Q: How does a nanobody grip a helical surface where aromatic rings, which favor burial, lie beside acidic side chains, which need water or polar partners? That is the problem at this site on an HPr family phosphocarrier protein from Kallipyga.

The target is: MVEKEITINNKMGLQSRAASNFVATAQHFDSDIYLEKNQVIFNGKSIMSLLSMSLSGGESVLVRCDGEDEEEALGAIEDYLNTGIHKL

The starting nanobody is: DVQLQESGGGLVQAGGSLRLSCAASGSIDSFHLVGWWRQAPGKEREFVARIRRSGVTKLADSVKGRFTISIDSAENTLALQMNRLKPEDTAVYYCFAIGGLLYWGQGTQVTVSS

Folding the sequences together gives this model.
């Protein structure tokens, strides 16, 4: 299991298209992918779960990946949240 | 900013072989995950094969022993070697890569005749 706290820097946060693209990326990995905000755990592979999280720009989230491809999964999610999300 | 272009599709008789290639505009070795999905008419997209940055591969059960996925770093391409093809392998094959975003190619048609 690997984890990292990541701050969302895009203005719109993780909503709408940003959330759907997050899920699409996460679903390519076999690892379980979770986000934790304020001690509440959200399923990174569930669009309904991510939309309920209401993550806004400037907020931080703990990303956890657990599985055979956990390192690649965490790396991909980090790259998405830090860089790719701004290209949407 | 990343572009993926598939090639090598076509018509082949059952039992035959094809080799698909996927060229990337960025360094293929820089992606976290690269691979192939396919979609037959009227069906959902189906995972075929992937290779992680670590070099570890995974293939769908339906293609294990027949397909091989590899990266040619010198040519900057992803390859899918398809042997002992069956009519059920008929589909559009899509290359994908995951870096800062999930990127897809336009697809290449593979048709296997009986």
């Amino acid at each position: 299991m690997v984890e990292k706290e990541i701050t969302i820097n895009n203005k719109m946060g993780l909503q709408s298209r940003a959330a759907s693209n997050f899920v699409a990326t996460a679903q390519h990995f076999d690892s379980d992918i979770y986000l934790e905000k304020n001690q509440v755990i959200f399923n990174g592979k569930s669009i309904m779960s991510l939309l309920s999280m209401s993550l806004s720009g400037g907020e931080s989230v703990l990303v956890r990946c657990d599985g055979e491809d956990e390192e690649e999964a965490l790396g991909a999610i980090e790259d998405y949240l830090n860089t790719g999300i701004h290209k949407l | 900013d990343v572009q993926l272009q598939e090639s090598g599709g076509g018509l082949v008789q059952a039992g035959g072989s094809l080799r698909l290639s996927c060229a990337a505009s960025g360094s293929i070795d820089s992606f976290h995950l690269v691979g192939w999905w396919r979609q037959a008419p009227g069906k959902e997209r189906e995972f075929v094969a992937r290779i992680r940055r670590s070099g570890v591969t995974k293939l769908a059960d339906s293609v294990k022993g027949r397909f091989t996925i590899s990266i040619d770093s010198a040519e900057n391409t992803l390859a899918l070697q398809m042997n002992r093809l069956k009519p059920e392998d008929t589909a559009v094959y899509y290359c994908f890569a995951i870096g800062g975003l999930l990127y897809w190619g336009q697809g290449t048609q593979v048709t296997v005749s009986s």

A: Every structure and outcome here comes from a computational prediction, and none is measured in an experiment. Each step is compared with the parent sequence, the best design so far. Numbering runs sequentially along each chain, without an antibody scheme, and replaced residues always belong to the binder.

Q: What does serine in place of Ile98 do?

A: This CDR3 isoleucine rests against target Thr25, His28 and Phe29. The variant ranks far lower. No reliable pose emerges, probably because small, polar serine cannot cover those rings.

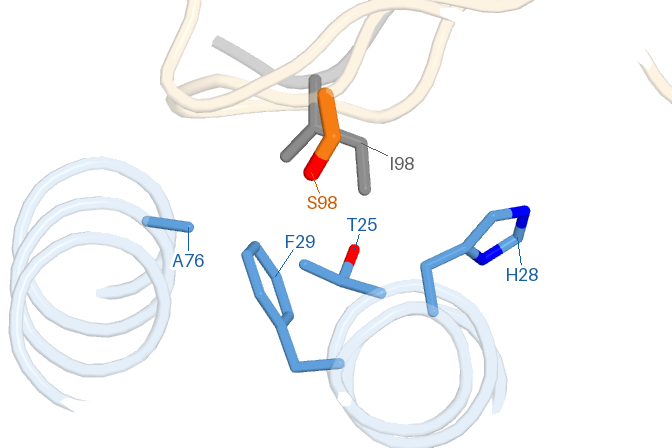
Serine (orange) in place of Ile98 (gray), overlaid on the parent pose, with target Thr25, His28 and Phe29 in blue. These views use one predicted model apiece and draw its polar contacts as dashes; the discussion ignores those that don't recur across predictions.

Q: And glycine in place of Arg50, with isoleucine in place of Leu101?

A: Arg50, in CDR2, forms salt bridges with target Asp30 and Asp69. Leu101, in CDR3, lies against target Tyr80, Gly84 and Leu88. Predicted affinity falls. Glycine loses both bridges and isoleucine loses Leu88, and either loss could be responsible.

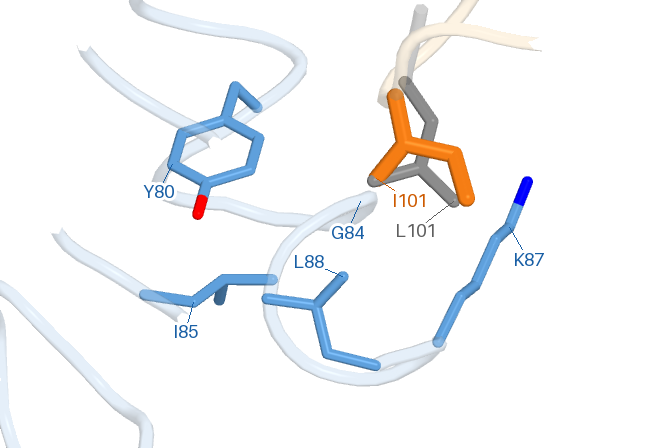
Isoleucine in place of Leu101, near target Tyr80, Gly84 and Leu88.

Q: What about alanine in place of Gly100?

A: This CDR3 glycine only grazes target Asp79, Tyr80 and Gly84. The variant ranks higher and becomes the parent sequence. Alanine meets target Thr83, and its backbone hydrogen-bonds to Asp79. The methyl group may both add contact and steady the loop.

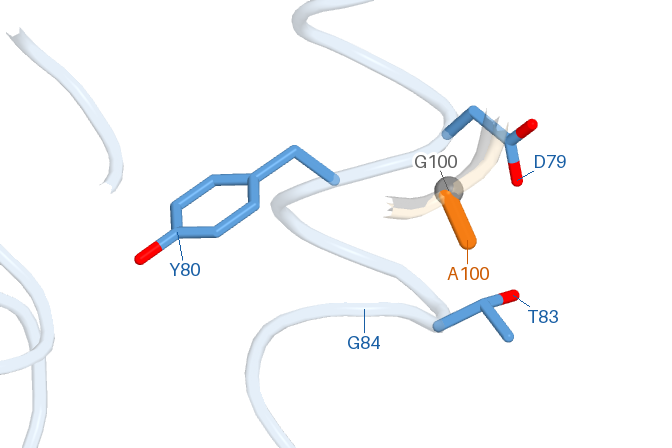
Alanine in place of Gly100, near target Asp79 and Thr83.

Q: Next door, arginine in place of Gly99?

A: Gly99 lightly brushes target Ala76 and Asp79. The ranking is about level, so the parent sequence stays. Arginine makes the same faint contacts, apparently finding no salt bridge.

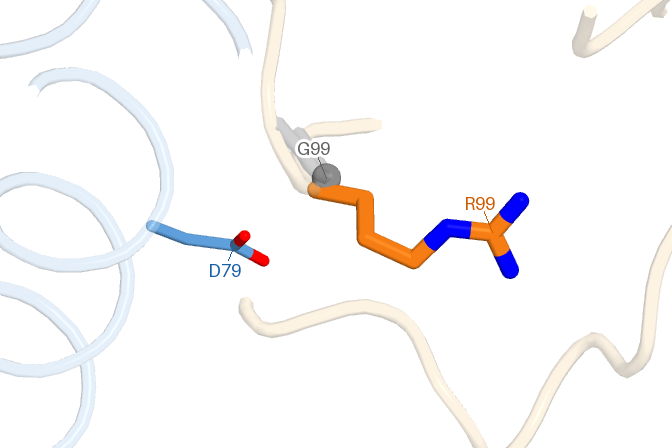
Arginine in place of Gly99, near target Asp79.

Q: How does methionine in place of Ile98 fare, with glutamine in place of Ala100?

A: Ile98 touches target His28 and Phe29, while Ala100 engages target Asp79 and Thr83. The pair comes out far behind in the prediction. With no dependable pose, the cause is unclear, though either longer side chain might fit poorly.

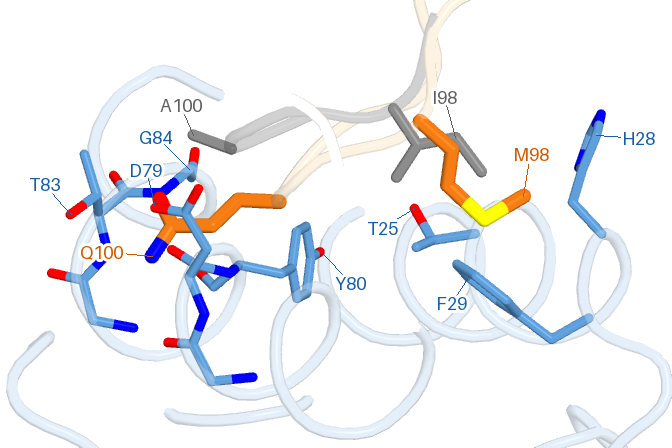
Methionine in place of Ile98 and glutamine in place of Ala100, overlaid on the parent pose near target His28, Phe29, Asp79 and Thr83.

Q: What happens with histidine in place of Leu33?

A: Leu33, in CDR1, sits against target His28 and Phe29. The variant is predicted to bind far worse. Histidine keeps only Phe29, suggesting that a flat, polar ring cannot span both as leucine does.

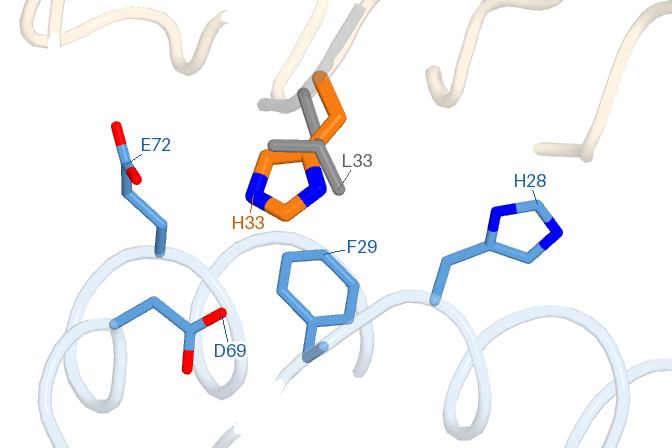
Histidine in place of Leu33, near target His28 and Phe29.

Q: In CDR2, lysine in place of Ser54 and histidine in place of Lys58?

A: Ser54 hydrogen-bonds to target Glu72 through backbone and side chain, and Lys58 pairs with target Asp30. Predicted affinity hardly moves, and neither replacement is kept. Those bonds disappear, as does the bridge from binder Arg50 to target Asp69. Perhaps water compensates for them.

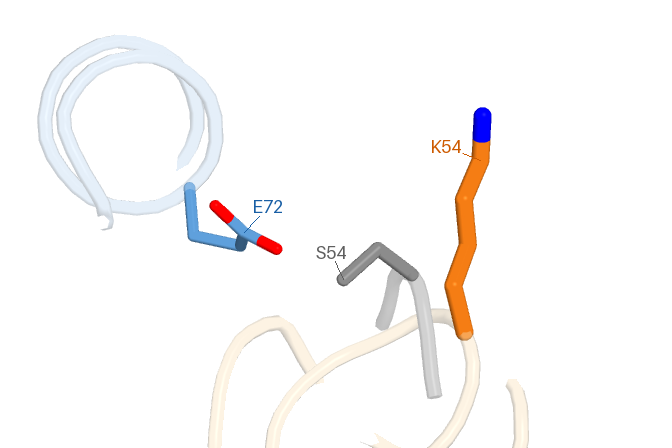
Lysine in place of Ser54, near target Glu72.

Q: And arginine in place of Leu101?

A: Leu101 now nestles against target Tyr80, Gly84 and Lys87. This step ranks far lower. The binder cannot be placed reliably, plausibly because a positive charge suits neither nonpolar packing nor the neighboring lysine.

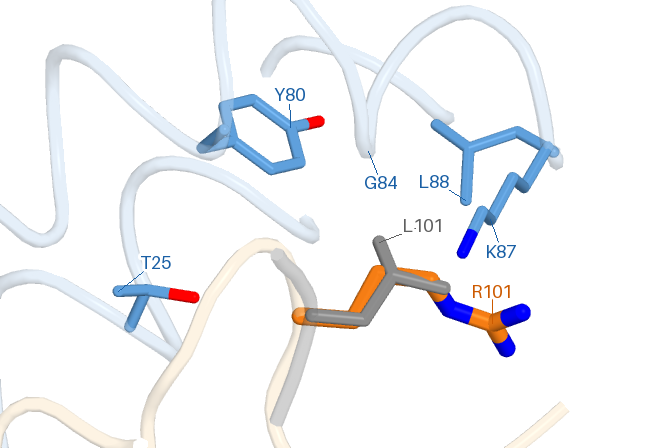
Arginine in place of Leu101, overlaid on the parent pose near target Tyr80, Gly84 and Lys87.

Q: What of asparagine in place of Gly99?

A: The glycine skims target Ala76 and Asp79. The prediction is essentially a tie, and glycine stays. Asparagine seems to add little contact of its own, while binder Ala100 trades its hydrogen bond to Asp79 for packing.

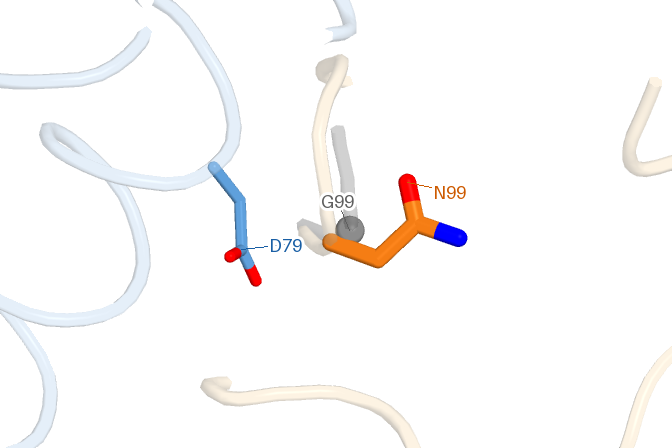
Asparagine in place of Gly99, near target Asp79.

Q: How about alanine in place of Leu101?

A: The leucine contacts target Tyr80, Gly84 and Lys87. Predicted affinity falls steeply. No trustworthy pose results, which suggests that this position needs bulk as well as nonpolar character.

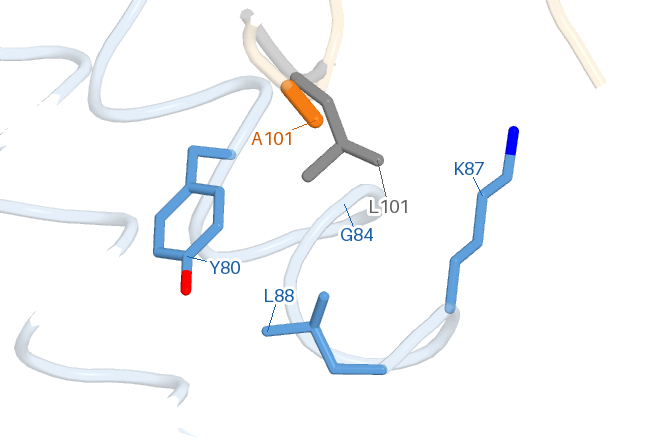
Alanine in place of Leu101, near target Tyr80, Gly84 and Lys87.

Q: And lysine in place of His32, with tyrosine in place of Arg53?

A: His32, in CDR1, lies on target Gly75, Ala76 and Asp79, hydrogen-bonding to Asp79 and the Gly75 backbone. Arg53, in CDR2, grazes target Glu72. The variant ranks far lower. It docks differently, with lysine just brushing target Tyr34 and the new tyrosine making no lasting contact. Losing the ring at 32 is a plausible cause, but this step cannot isolate it.

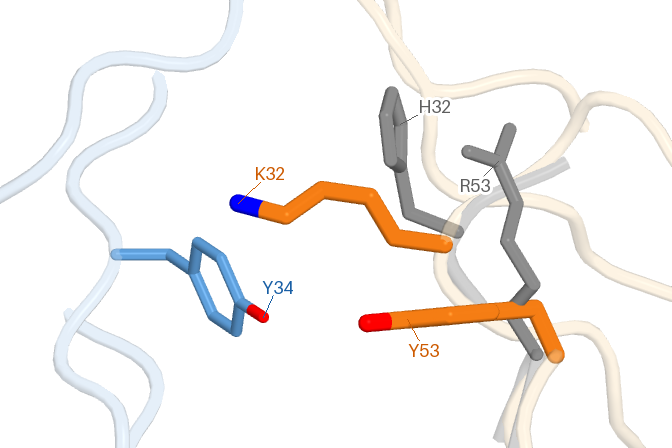
Lysine in place of His32 and tyrosine in place of Arg53, with target Tyr34 and the parent overlaid on the variant's pose.

Q: What about phenylalanine in place of Leu33 and serine in place of Leu102?

A: Leu33 touches target His28 and Phe29, and Leu102, in CDR3, touches target Ala24 and His28. This design is predicted to bind much worse. Phenylalanine retains only Phe29, and serine scarcely reaches the target. Both probably loosen the fit around His28, although binder Trp104 now meets it.

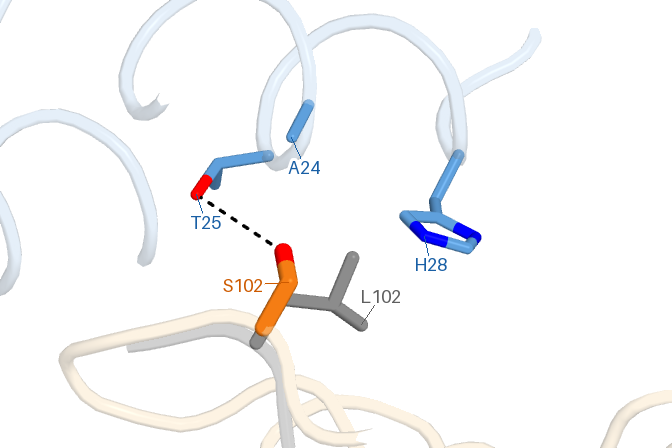
Serine in place of Leu102, near target Ala24, Thr25 and His28.

Q: And aspartate in place of Gly99?

A: Gly99 has only glancing contact with target Ala76 and Asp79. The variant comes out far behind in the prediction. Its contacts change too little to explain that. Since similarly sized asparagine and positive arginine are tolerated, repulsion from Asp79 is a reasonable inference.

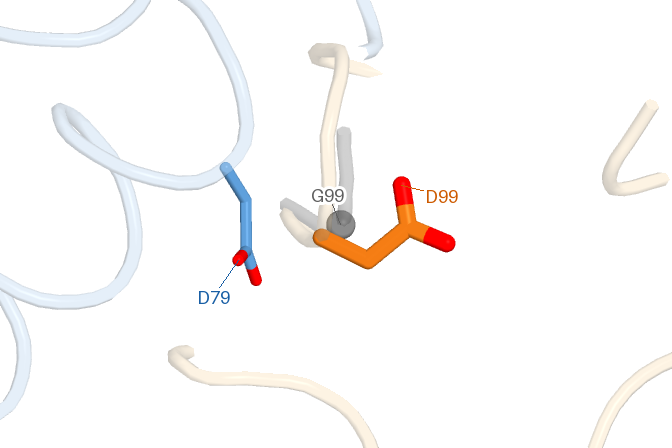
Aspartate in place of Gly99, near target Asp79.

Q: What about tyrosine in place of His32, with lysine in place of Arg53?

A: His32 engages target Gly75, Ala76 and Asp79, while Arg53 skims target Glu72. Predicted affinity rises, and both replacements enter the parent sequence. Tyrosine preserves histidine's hydrogen bonds and extends its packing to Glu72, though binder Ala100 loses its bond to Asp79. Lysine remains marginal. The larger ring may cover the helix better, but neither replacement is tested alone.

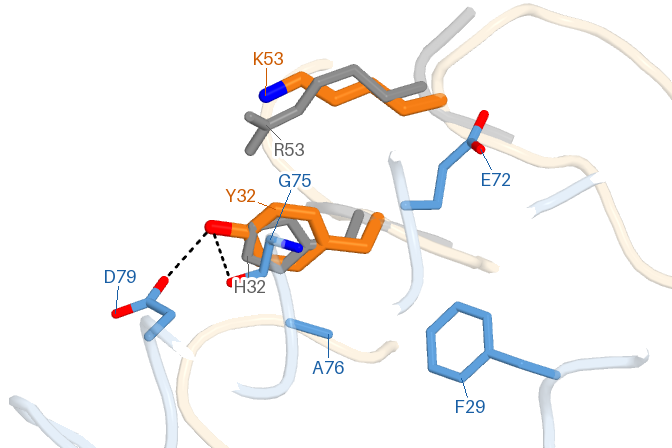
Tyrosine in place of His32 and lysine in place of Arg53, near target Glu72, Gly75, Ala76 and Asp79.

Q: What does isoleucine in place of Thr57 do?

A: This CDR2 threonine has no stable contact with the target. The variant ranks about the same and is set aside. Isoleucine has none either, which probably explains the tie.

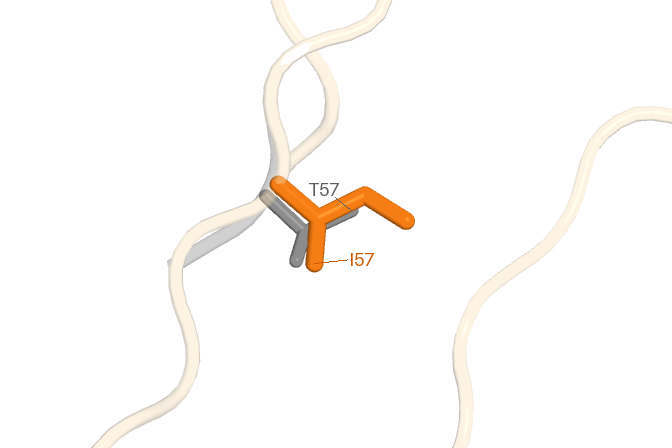
Isoleucine in place of Thr57, with no target residue close enough to draw.

Q: And threonine in place of Asp29, with lysine in place of Arg50?

A: Binder Asp29, in CDR1, has no consistent partner, while Arg50 bridges to target Asp30 and Asp69. The pair comes out ahead in the prediction and is carried forward. Lysine keeps the Asp30 bridge and hydrogen-bonds to the backbone of target His28, and binder Trp37 also gains a hydrogen bond to that histidine. Threonine stays unengaged. The slimmer cation may fit better, though a contribution from threonine cannot be excluded.

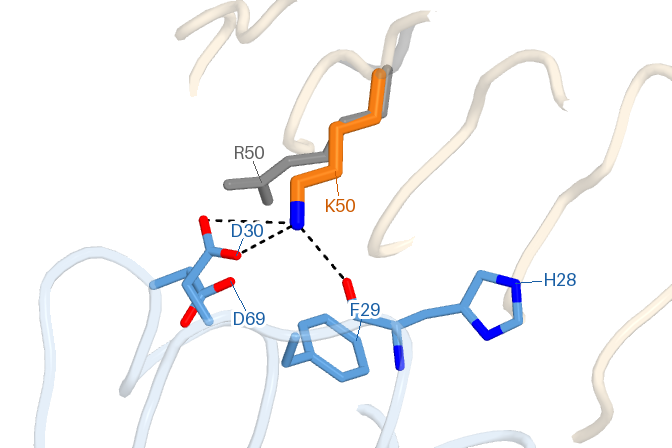
Lysine in place of Arg50, near target His28, Asp30 and Asp69.

Q: How does tryptophan in place of Leu102 fare?

A: The leucine rests on target Ala24 and His28. Predicted affinity falls sharply. Tryptophan lies on target Asn21 and Ala24, and binder Leu33 and Trp37 also lose His28. The bulky ring seems to pry that cluster apart.

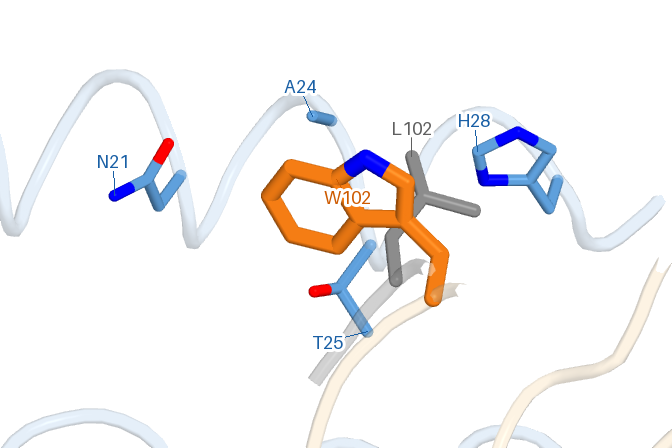
Tryptophan in place of Leu102, near target Asn21, Ala24 and His28.

Q: And leucine in place of Ile98, with isoleucine in place of Gly99?

A: Ile98 covers target Thr25, His28 and Phe29, and Gly99 brushes target Ala76 and Asp79. The variant ranks far lower. Leucine misses His28, binder Trp37 loses its hydrogen bond there, and the new isoleucine finds no steady partner. Altered branching at 98 or a stiffer backbone at 99 could be responsible.

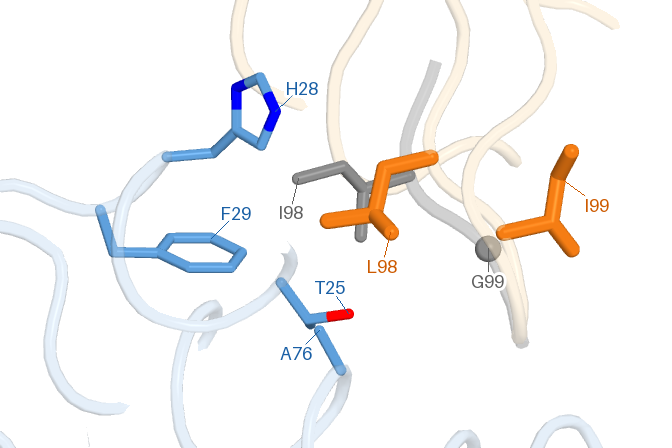
Leucine in place of Ile98 and isoleucine in place of Gly99, near target Thr25, His28, Phe29 and Ala76.

Q: What about leucine in place of Ala100?

A: Ala100 touches target Thr83. Predicted affinity holds roughly steady, so alanine stays. Leucine also reaches target Asp79 and Lys87, but binder Leu101 loses Lys87, so gains and losses may cancel.

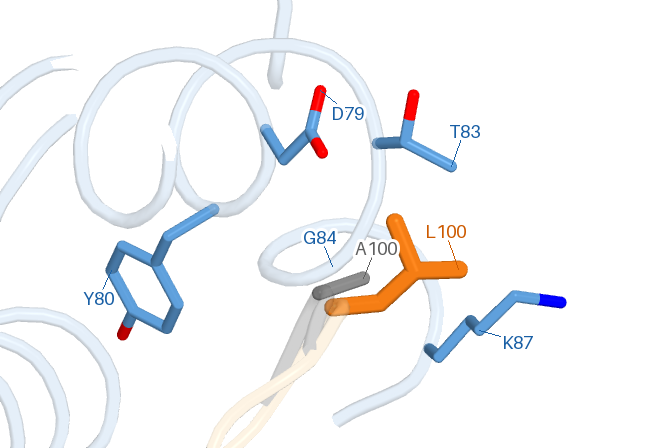
Leucine in place of Ala100, near target Asp79, Thr83 and Lys87.

Q: Which design ranks highest overall?

A: The one carrying Thr29, Tyr32, Lys50, Lys53 and Ala100. It is predicted to bind far better than the start, and its interface is modelled with confidence.

Its sequence is: DVQLQESGGGLVQAGGSLRLSCAASGSITSFYLVGWWRQAPGKEREFVAKIRKSGVTKLADSVKGRFTISIDSAENTLALQMNRLKPEDTAVYYCFAIGALLYWGQGTQVTVSS

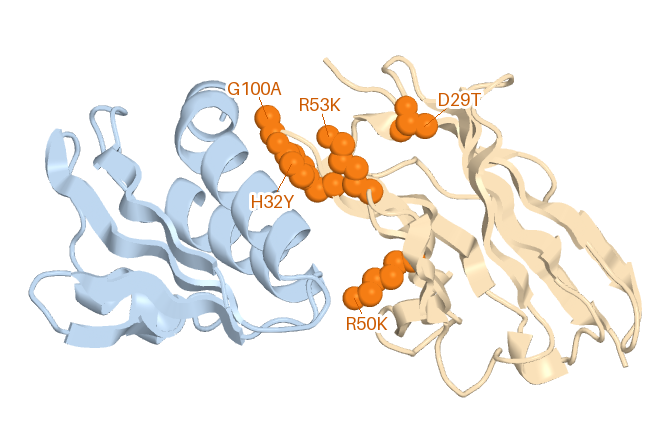
The whole final complex, with the target pale blue, the binder pale orange and side chains that differ from the start as orange spheres.

Q: What does this target want from a binder?

A: The predictions favor a closely fitted, largely nonpolar cradle around target His28, built from binder Leu33, Trp37, Phe96, Ile98 and Leu102, with Leu33 and Ile98 also covering target Phe29. They favor leucine at 101 against target Tyr80, and a hydrogen-bonding ring at 32 along target Gly75 to Asp79. At 100, alanine ranks above glycine and leucine adds nothing further. A cation at 50 suits target Asp30, with lysine in the best design. Binder Arg52 also pairs with target Glu72, though no step tests it, while the polar contacts at 54 and 58 appear more dispensable.

The predictions argue against shrinking or charging Leu101, putting a small polar residue at 98, or placing histidine at 33, tryptophan at 102 or an acid at 99. Around target His28, shape seems to matter as much as nonpolar character.